Scientist: The target is an HNH nuclease domain-containing protein from Penicillium: MSTAEDAHQSDIDGAHLTFETNGLYILLSDRGEKSYTFHWRLYLHQSPTSGTIYHLLNDADPTIWRFEHLPEQTVLNDHALLGALKIGVLVPILQAHFLERLHQIPIVDSVRFRERITCRVWLKEALYALDDEGYIMLSRSVNDIEAEARDLALRNKSLGRRTVIRSCGSQA

The starting minibinder is: NPPPDLNSPESKHKQRAFDRTLARYQELLEGNRDDPEGVQQIKDAFTKFSGLVADYLVPDQLKAMREFGADLEAQ

Modelled complex:
Amino acid sequence: MSTAEDAHQSDIDGAHLTFETNGLYILLSDRGEKSYTFHWRLYLHQSPTSGTIYHLLNDADPTIWRFEHLPEQTVLNDHALLGALKIGVLVPILQAHFLERLHQIPIVDSVRFRERITCRVWLKEALYALDDEGYIMLSRSVNDIEAEARDLALRNKSLGRRTVIRSCGSQA
Amino acid sequence: NPPPDLNSPESKHKQRAFDRTLARYQELLEGNRDDPEGVQQIKDAFTKFSGLVADYLVPDQLKAMREFGADLEAQ
């Protein structure tokens, strides 16, 4: 039987995740108790409590991925969030062009990464494009960043926690 | 720590990133010269960016970096 202390501790842990304004993050969210795959999203933190999510979804048709952006999101309210990995900082003047740039990333199988399109593969293509075009500066490969993010999510799921950390492979 | 090998894959990656980032900031400045807040944002970002990459740049890039910095200060 759950106690009031257990419920209170869970709420407190979620409420204390710290995001940096103008920070760009990879978010990883749990897909369910028996799943070891995650939902991958980009998140731009734009105010003290909120920011914009950018991702692909296939919730209407599992064979068709679509791009969605969700402004003014409070990611601490996402019960499924396992972790956030900071990969860059976007000054506000760059943010005005960011949505359009992400819209231009093709929603197709990745030749570069030799993988079928998913939320994760689209995000990998986004990281490559953003680094190549000076929105962010990676010091490790996109595959290394992917592995770092996956390891964060797996560890947090195993430990029953959520964290926000900075990538070891980005100059943020 | 030894200085970066300017021919290493890491250095070449940062050199390409510099060219792209400088071009983007030059483009932003051209479109926003009459926006003092926008210009200040570019100055702040470029100062941080310059500090992160200067040791990896070749001489022509260092010259371009200093010239853009001077353009920003002239605003």

All structures and binding outcomes here are computed predictions, not measurements.

Is binding gained or reduced with L28F in the binder?

Colleague: Reduced, in the prediction. L28, in the binder's first helix, rests against the target's I93 and L94. With phenylalanine there is no reliable bound arrangement, perhaps because the ring is too bulky for that spot. The starting sequence remains the working design.

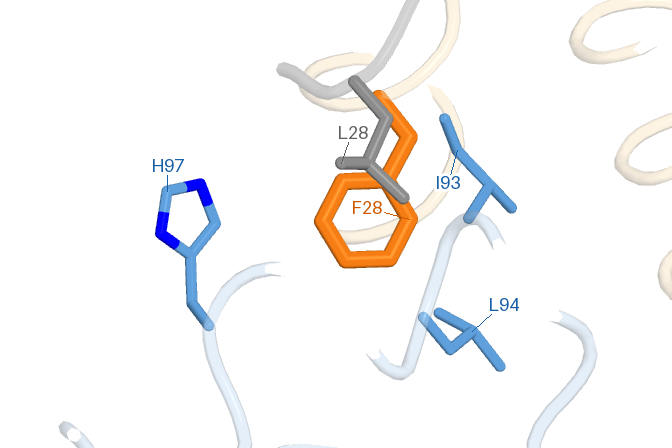
Binder substitution L28F beside target I93, L94 and H97, with the old side chain gray, the new one orange and target residues blue. Dashes in these pictures mark polar contacts in a single prediction; only those that persist from model to model count as bonds in the text.

Scientist: Does Y25I strengthen binding to the target?

Colleague: No, predicted binding gets weaker. Y25, also in the first helix, only grazes target L94, yet the isoleucine mutant cannot be placed with any certainty. So slight a contact doesn't explain the loss. Y25 stays.

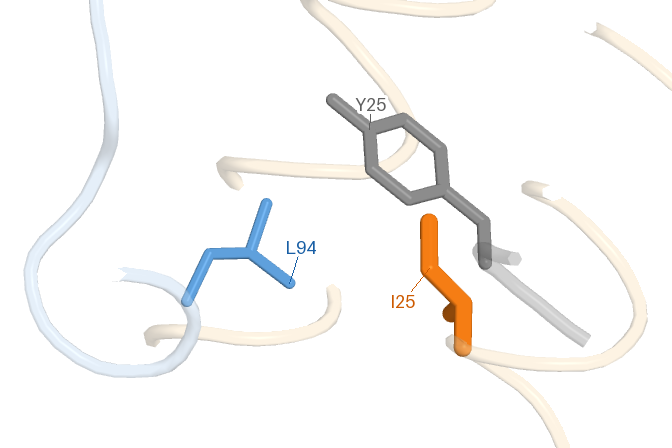
Binder substitution Y25I near target L94.

Scientist: What outcome would you anticipate from N32D?

Colleague: A predicted decline. N32 in the first helix lies against target I93, and with aspartate the binder has no well-defined placement. The two side chains are similar in size, so the likely problem is a negative charge beside a hydrophobic residue. N32 is retained.

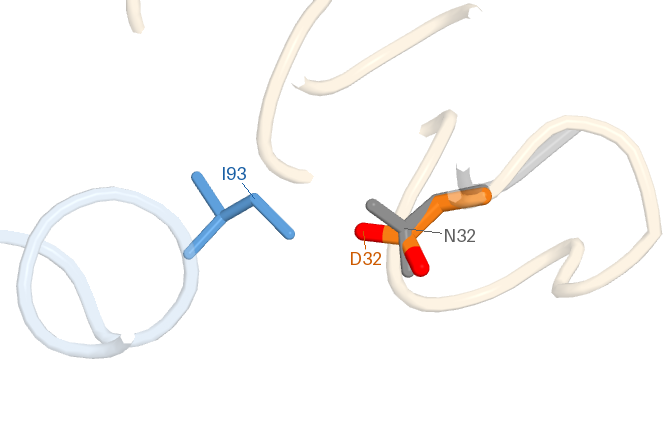
Binder substitution N32D next to target I93.

Scientist: In your view, is the A45L mutant a gain or a loss?

Colleague: A large gain, as modelled. A45, in the second helix, hardly reaches target V91, whereas leucine sits against both V91 and L94, probably filling hydrophobic space in this arrangement. Binder Y25 gains a hydrogen bond to the backbone of target G134, and binder K48 meets target M137 and bonds to the backbone of A172. Binder L28 and V53 lose touch with target L94 and M137, respectively. A45L enters the working design.

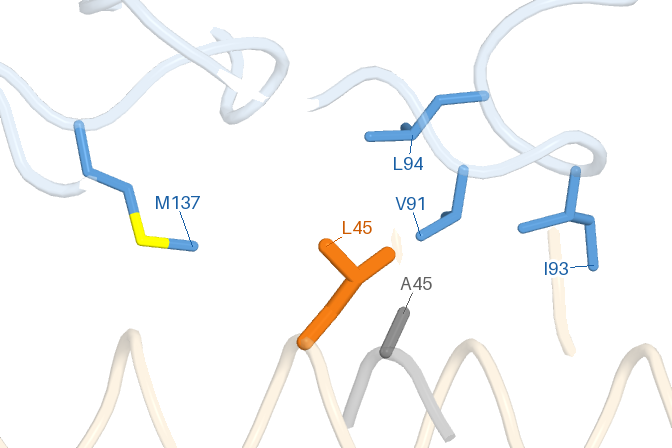
Binder substitution A45L among target V91, I93, L94 and M137.

Scientist: Does T21S make this a weaker binder?

Colleague: Yes, it is predicted to be far weaker. T21 in the first helix both presses against target G134 and hydrogen-bonds to its backbone. Serine keeps the bond but loses the packing, which suggests that threonine's methyl group matters while the binder sits this way. The working design is unchanged.

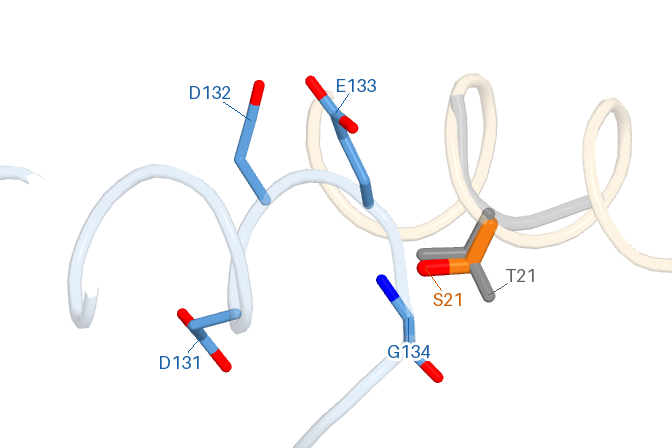
Binder substitution T21S alongside target D131, D132, E133 and G134.

Scientist: Is binding gained or reduced with T21R?

Colleague: Computed binding is reduced. Arginine still touches target G134, and it reaches D131 with a salt bridge and a hydrogen bond to the backbone. But binder positions 21 and 25 both lose their bonds to the G134 backbone, binder R24 loses its bond to the target's E133 backbone, and binder L52 leaves target M137. The new charge pair apparently cannot repay those losses, so the substitution is dropped.

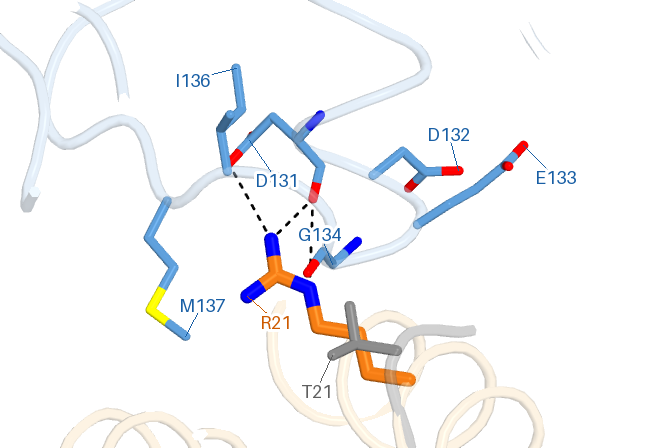
Binder substitution T21R with target residues including D131, E133, G134 and M137.

Scientist: Does G38I strengthen binding?

Colleague: No, binding is expected to weaken. G38 in the second helix just brushes target I93. Isoleucine makes fuller contact there, but binder I42 loses its own contact with I93, so the new side chain may simply displace a useful neighbour. G38 stays.

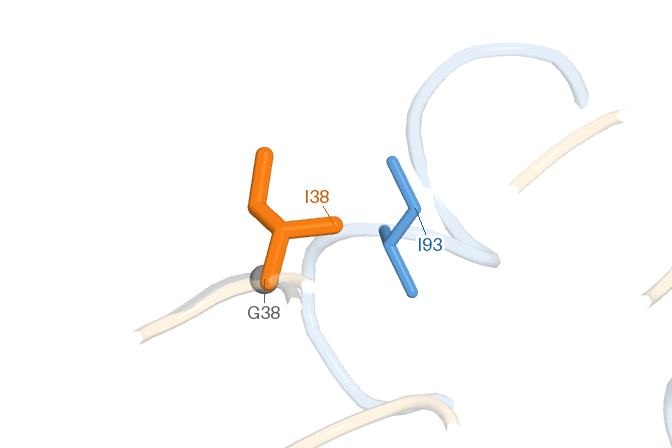
Binder substitution G38I beside target I93.

Scientist: What would you anticipate from L28D?

Colleague: A steep predicted decline. L28 leans on target I93 in the working design, and the aspartate mutant has no dependable docking position. Burying a charge against isoleucine is probably costly. Taken with L28F, this suggests that the position needs both a nonpolar side chain and a suitable shape. Leucine is kept.

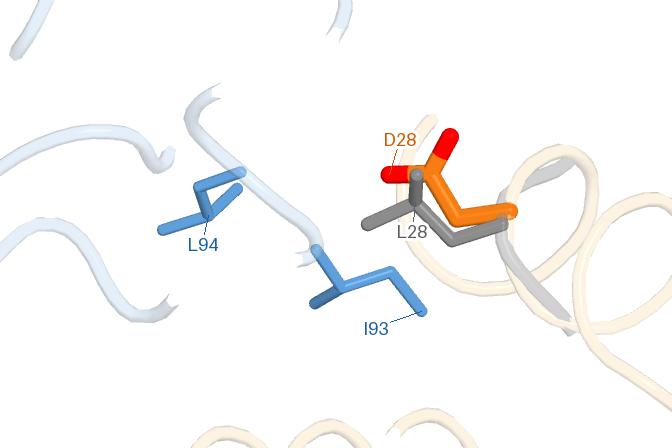
Binder substitution L28D near target I93 and L94, with the mutant laid onto the earlier design's pose.

Scientist: Would you call Y25S a gain or a loss?

Colleague: A heavy loss, by the prediction. Y25 now hydrogen-bonds to the backbone of target G134, and with serine no convincing complex emerges. Serine has a hydroxyl but far less reach. Since isoleucine also does worse, the tyrosine ring itself may matter, and Y25 remains.

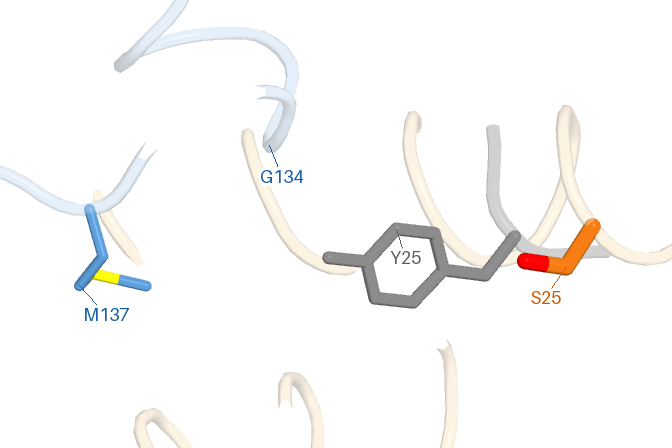
Binder substitution Y25S near target G134 and M137.

Scientist: Do R20S and F49L together make this a weaker binder?

Colleague: Not weaker; it is predicted to be stronger, in fact. In the first helix, R20 lies against target D132 and forms a salt bridge with it, while serine bonds to that residue's backbone instead. In the second helix, leucine at 49 touches target M137 as phenylalanine does.

The binder also shifts. Its H13 gains a bond to the backbone of target L138, and its R24 settles against target L94 and G134 while losing a bond to Y135. Binder T21 gives up both its bond and its packing with G134. Neither substitution can be credited alone, and both join the working design.

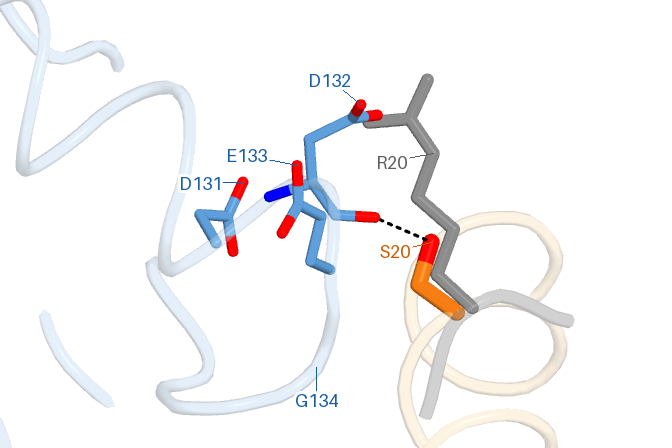
Binder substitution R20S by target D131, D132, E133 and G134, with the old binder laid onto the new pose.

Scientist: On this background, is binding gained or reduced with T21S?

Colleague: Gained, according to the prediction. Threonine and serine both merely skim target G134 and M137, so the contacts don't account for the gain. Threonine has already lost its close fit against G134, which may be why removing the methyl group no longer carries the earlier penalty. T21S is carried forward.

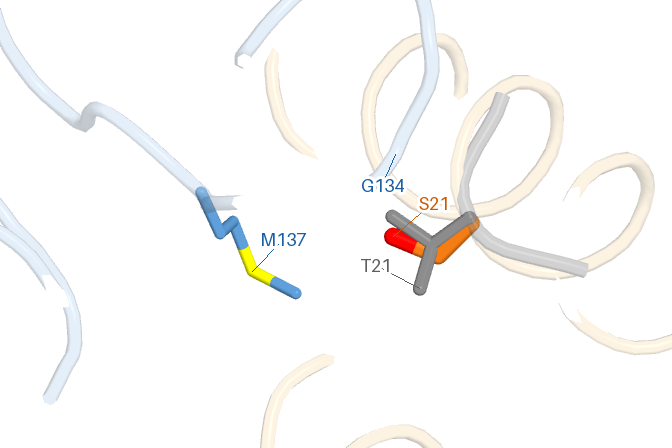
Binder substitution T21S near target G134 and M137.

Scientist: Does L45A, going back to alanine, strengthen binding?

Colleague: Yes, modelled binding strengthens. Leucine contacts target V91 and L94, while alanine keeps only V91, and the binder moves again. Binder H13 trades its bond to the target's L138 backbone for a hydrogen bond and close contact with D131. Binder K14 meets target M137 as binder A17 leaves it, and S20 loses its bond to the target's D132 backbone. The preferred size at 45 seems to depend on the rest of the binder and how it sits. The working design takes alanine.

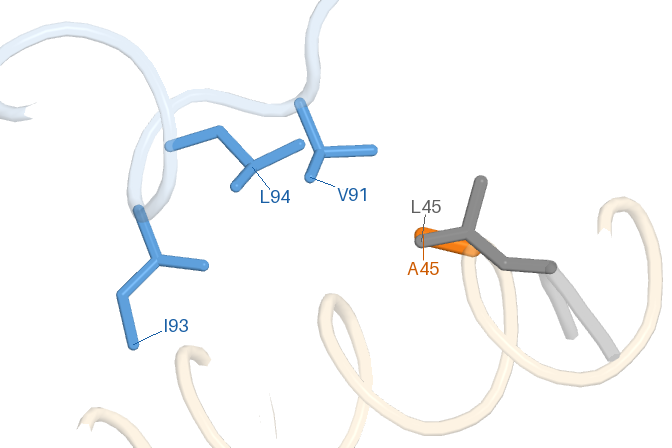
Binder substitution L45A beside target V91, I93 and L94.

Scientist: What outcome would you expect from R24W?

Colleague: A large decline in predicted binding. R24 in the first helix lies along target L94, H97 and Y135, and hydrogen-bonds to Y135 and the E133 backbone. Tryptophan covers the same residues but makes neither bond. Binder L28 also comes away from target I93 and H97, and binder K14 from target M137. Arginine's flexible stem and polar tip probably suit this site better than a rigid ring, so R24 stays.

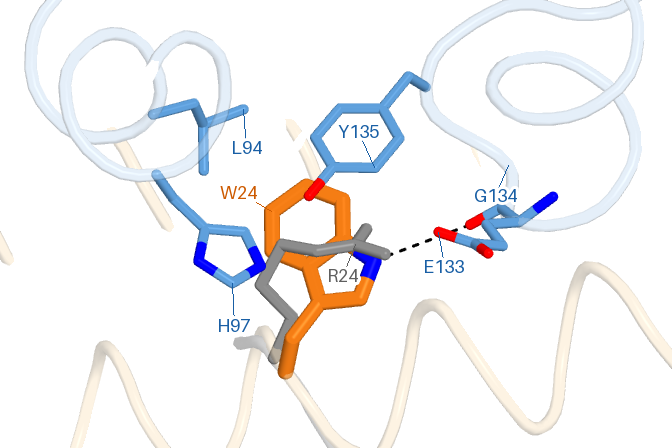
Binder substitution R24W among target L94, H97, E133, G134 and Y135.

Scientist: Is Q41Y a gain or a loss, as you see it?

Colleague: A large computed loss. Q41 in the second helix fits against target V91, P92 and I93 and hydrogen-bonds to the I93 backbone. The tyrosine mutant has no trustworthy bound position. Its ring plausibly cannot fit there while making the same bond. Q41 is kept.

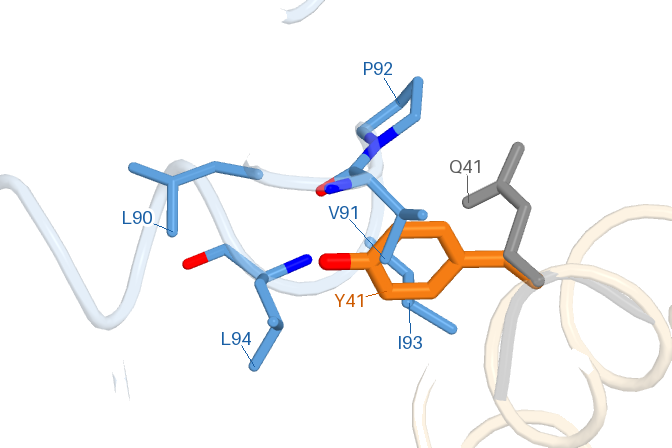
Binder substitution Q41Y by target residues including V91, P92 and I93, with the mutant laid onto the earlier design's pose.

Scientist: Do H13F and N32Q together weaken the binder?

Colleague: Yes, it is predicted to bind more weakly. Both sit in the first helix. H13 bonds to target D131 and touches D131 and D132, whereas phenylalanine lies against target M137, L138, S139 and Q171. Glutamine at 32 preserves the contact with target I93.

Binder R16 switches its salt bridge from target D132 to D131 and bonds to the L138 backbone. Binder A17 loses its backbone bond with D132 and replaces binder K14 against M137. Loosening the hold on D132 may be the cost, but the effects of the two substitutions can't be separated. Neither is adopted.

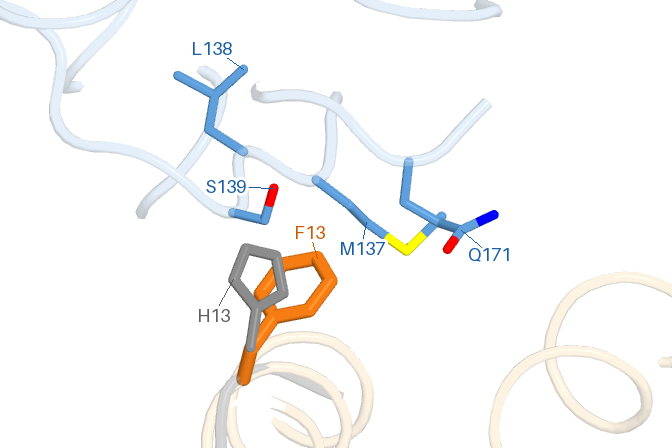
Binder substitution H13F near target M137, L138, S139 and Q171, with the old binder laid onto the new pose.

Scientist: Which design comes out best overall?

Colleague: The one carrying R20S, T21S and F49L, which is predicted to bind far better than the start: NPPPDLNSPESKHKQRAFDSSLARYQELLEGNRDDPEGVQQIKDAFTKLSGLVADYLVPDQLKAMREFGADLEAQ

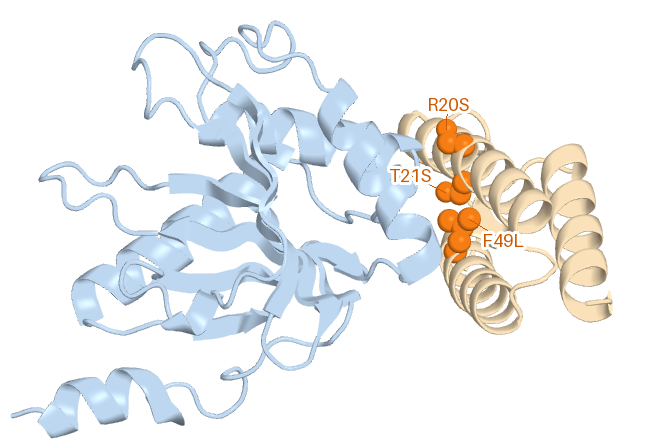
The whole final complex, with the target pale blue, the binder pale orange and the side chains that differ from the start as orange spheres.

Scientist: So what does this target want from a binder?

Colleague: The predictions favor a close fit over the target's hydrophobic stretch from V91 to L94. The binder supplies it with tyrosine at 25, leucine at 28, neutral asparagine at 32, isoleucine at 42 and glutamine at 41, which also bonds to the target backbone. Arginine at 24 links this patch to target E133 and Y135.

Along target D131 to G134, they favor hydrogen-bonding and charged partners: histidine at 13, arginine at 16, the backbone of binder A17 and, in the final arrangement, small serines at 20 and 21. Binder K14 and L52 lie against target M137, and binder K48 against target A172.

They disfavor aspartate beside target I93, aromatic rings at binder positions 24, 28 and 41, a bulky residue at 38 and smaller replacements for Y25. At 21 and 45 the preference reverses with the background, so those side chains are best judged afresh whenever the binder shifts.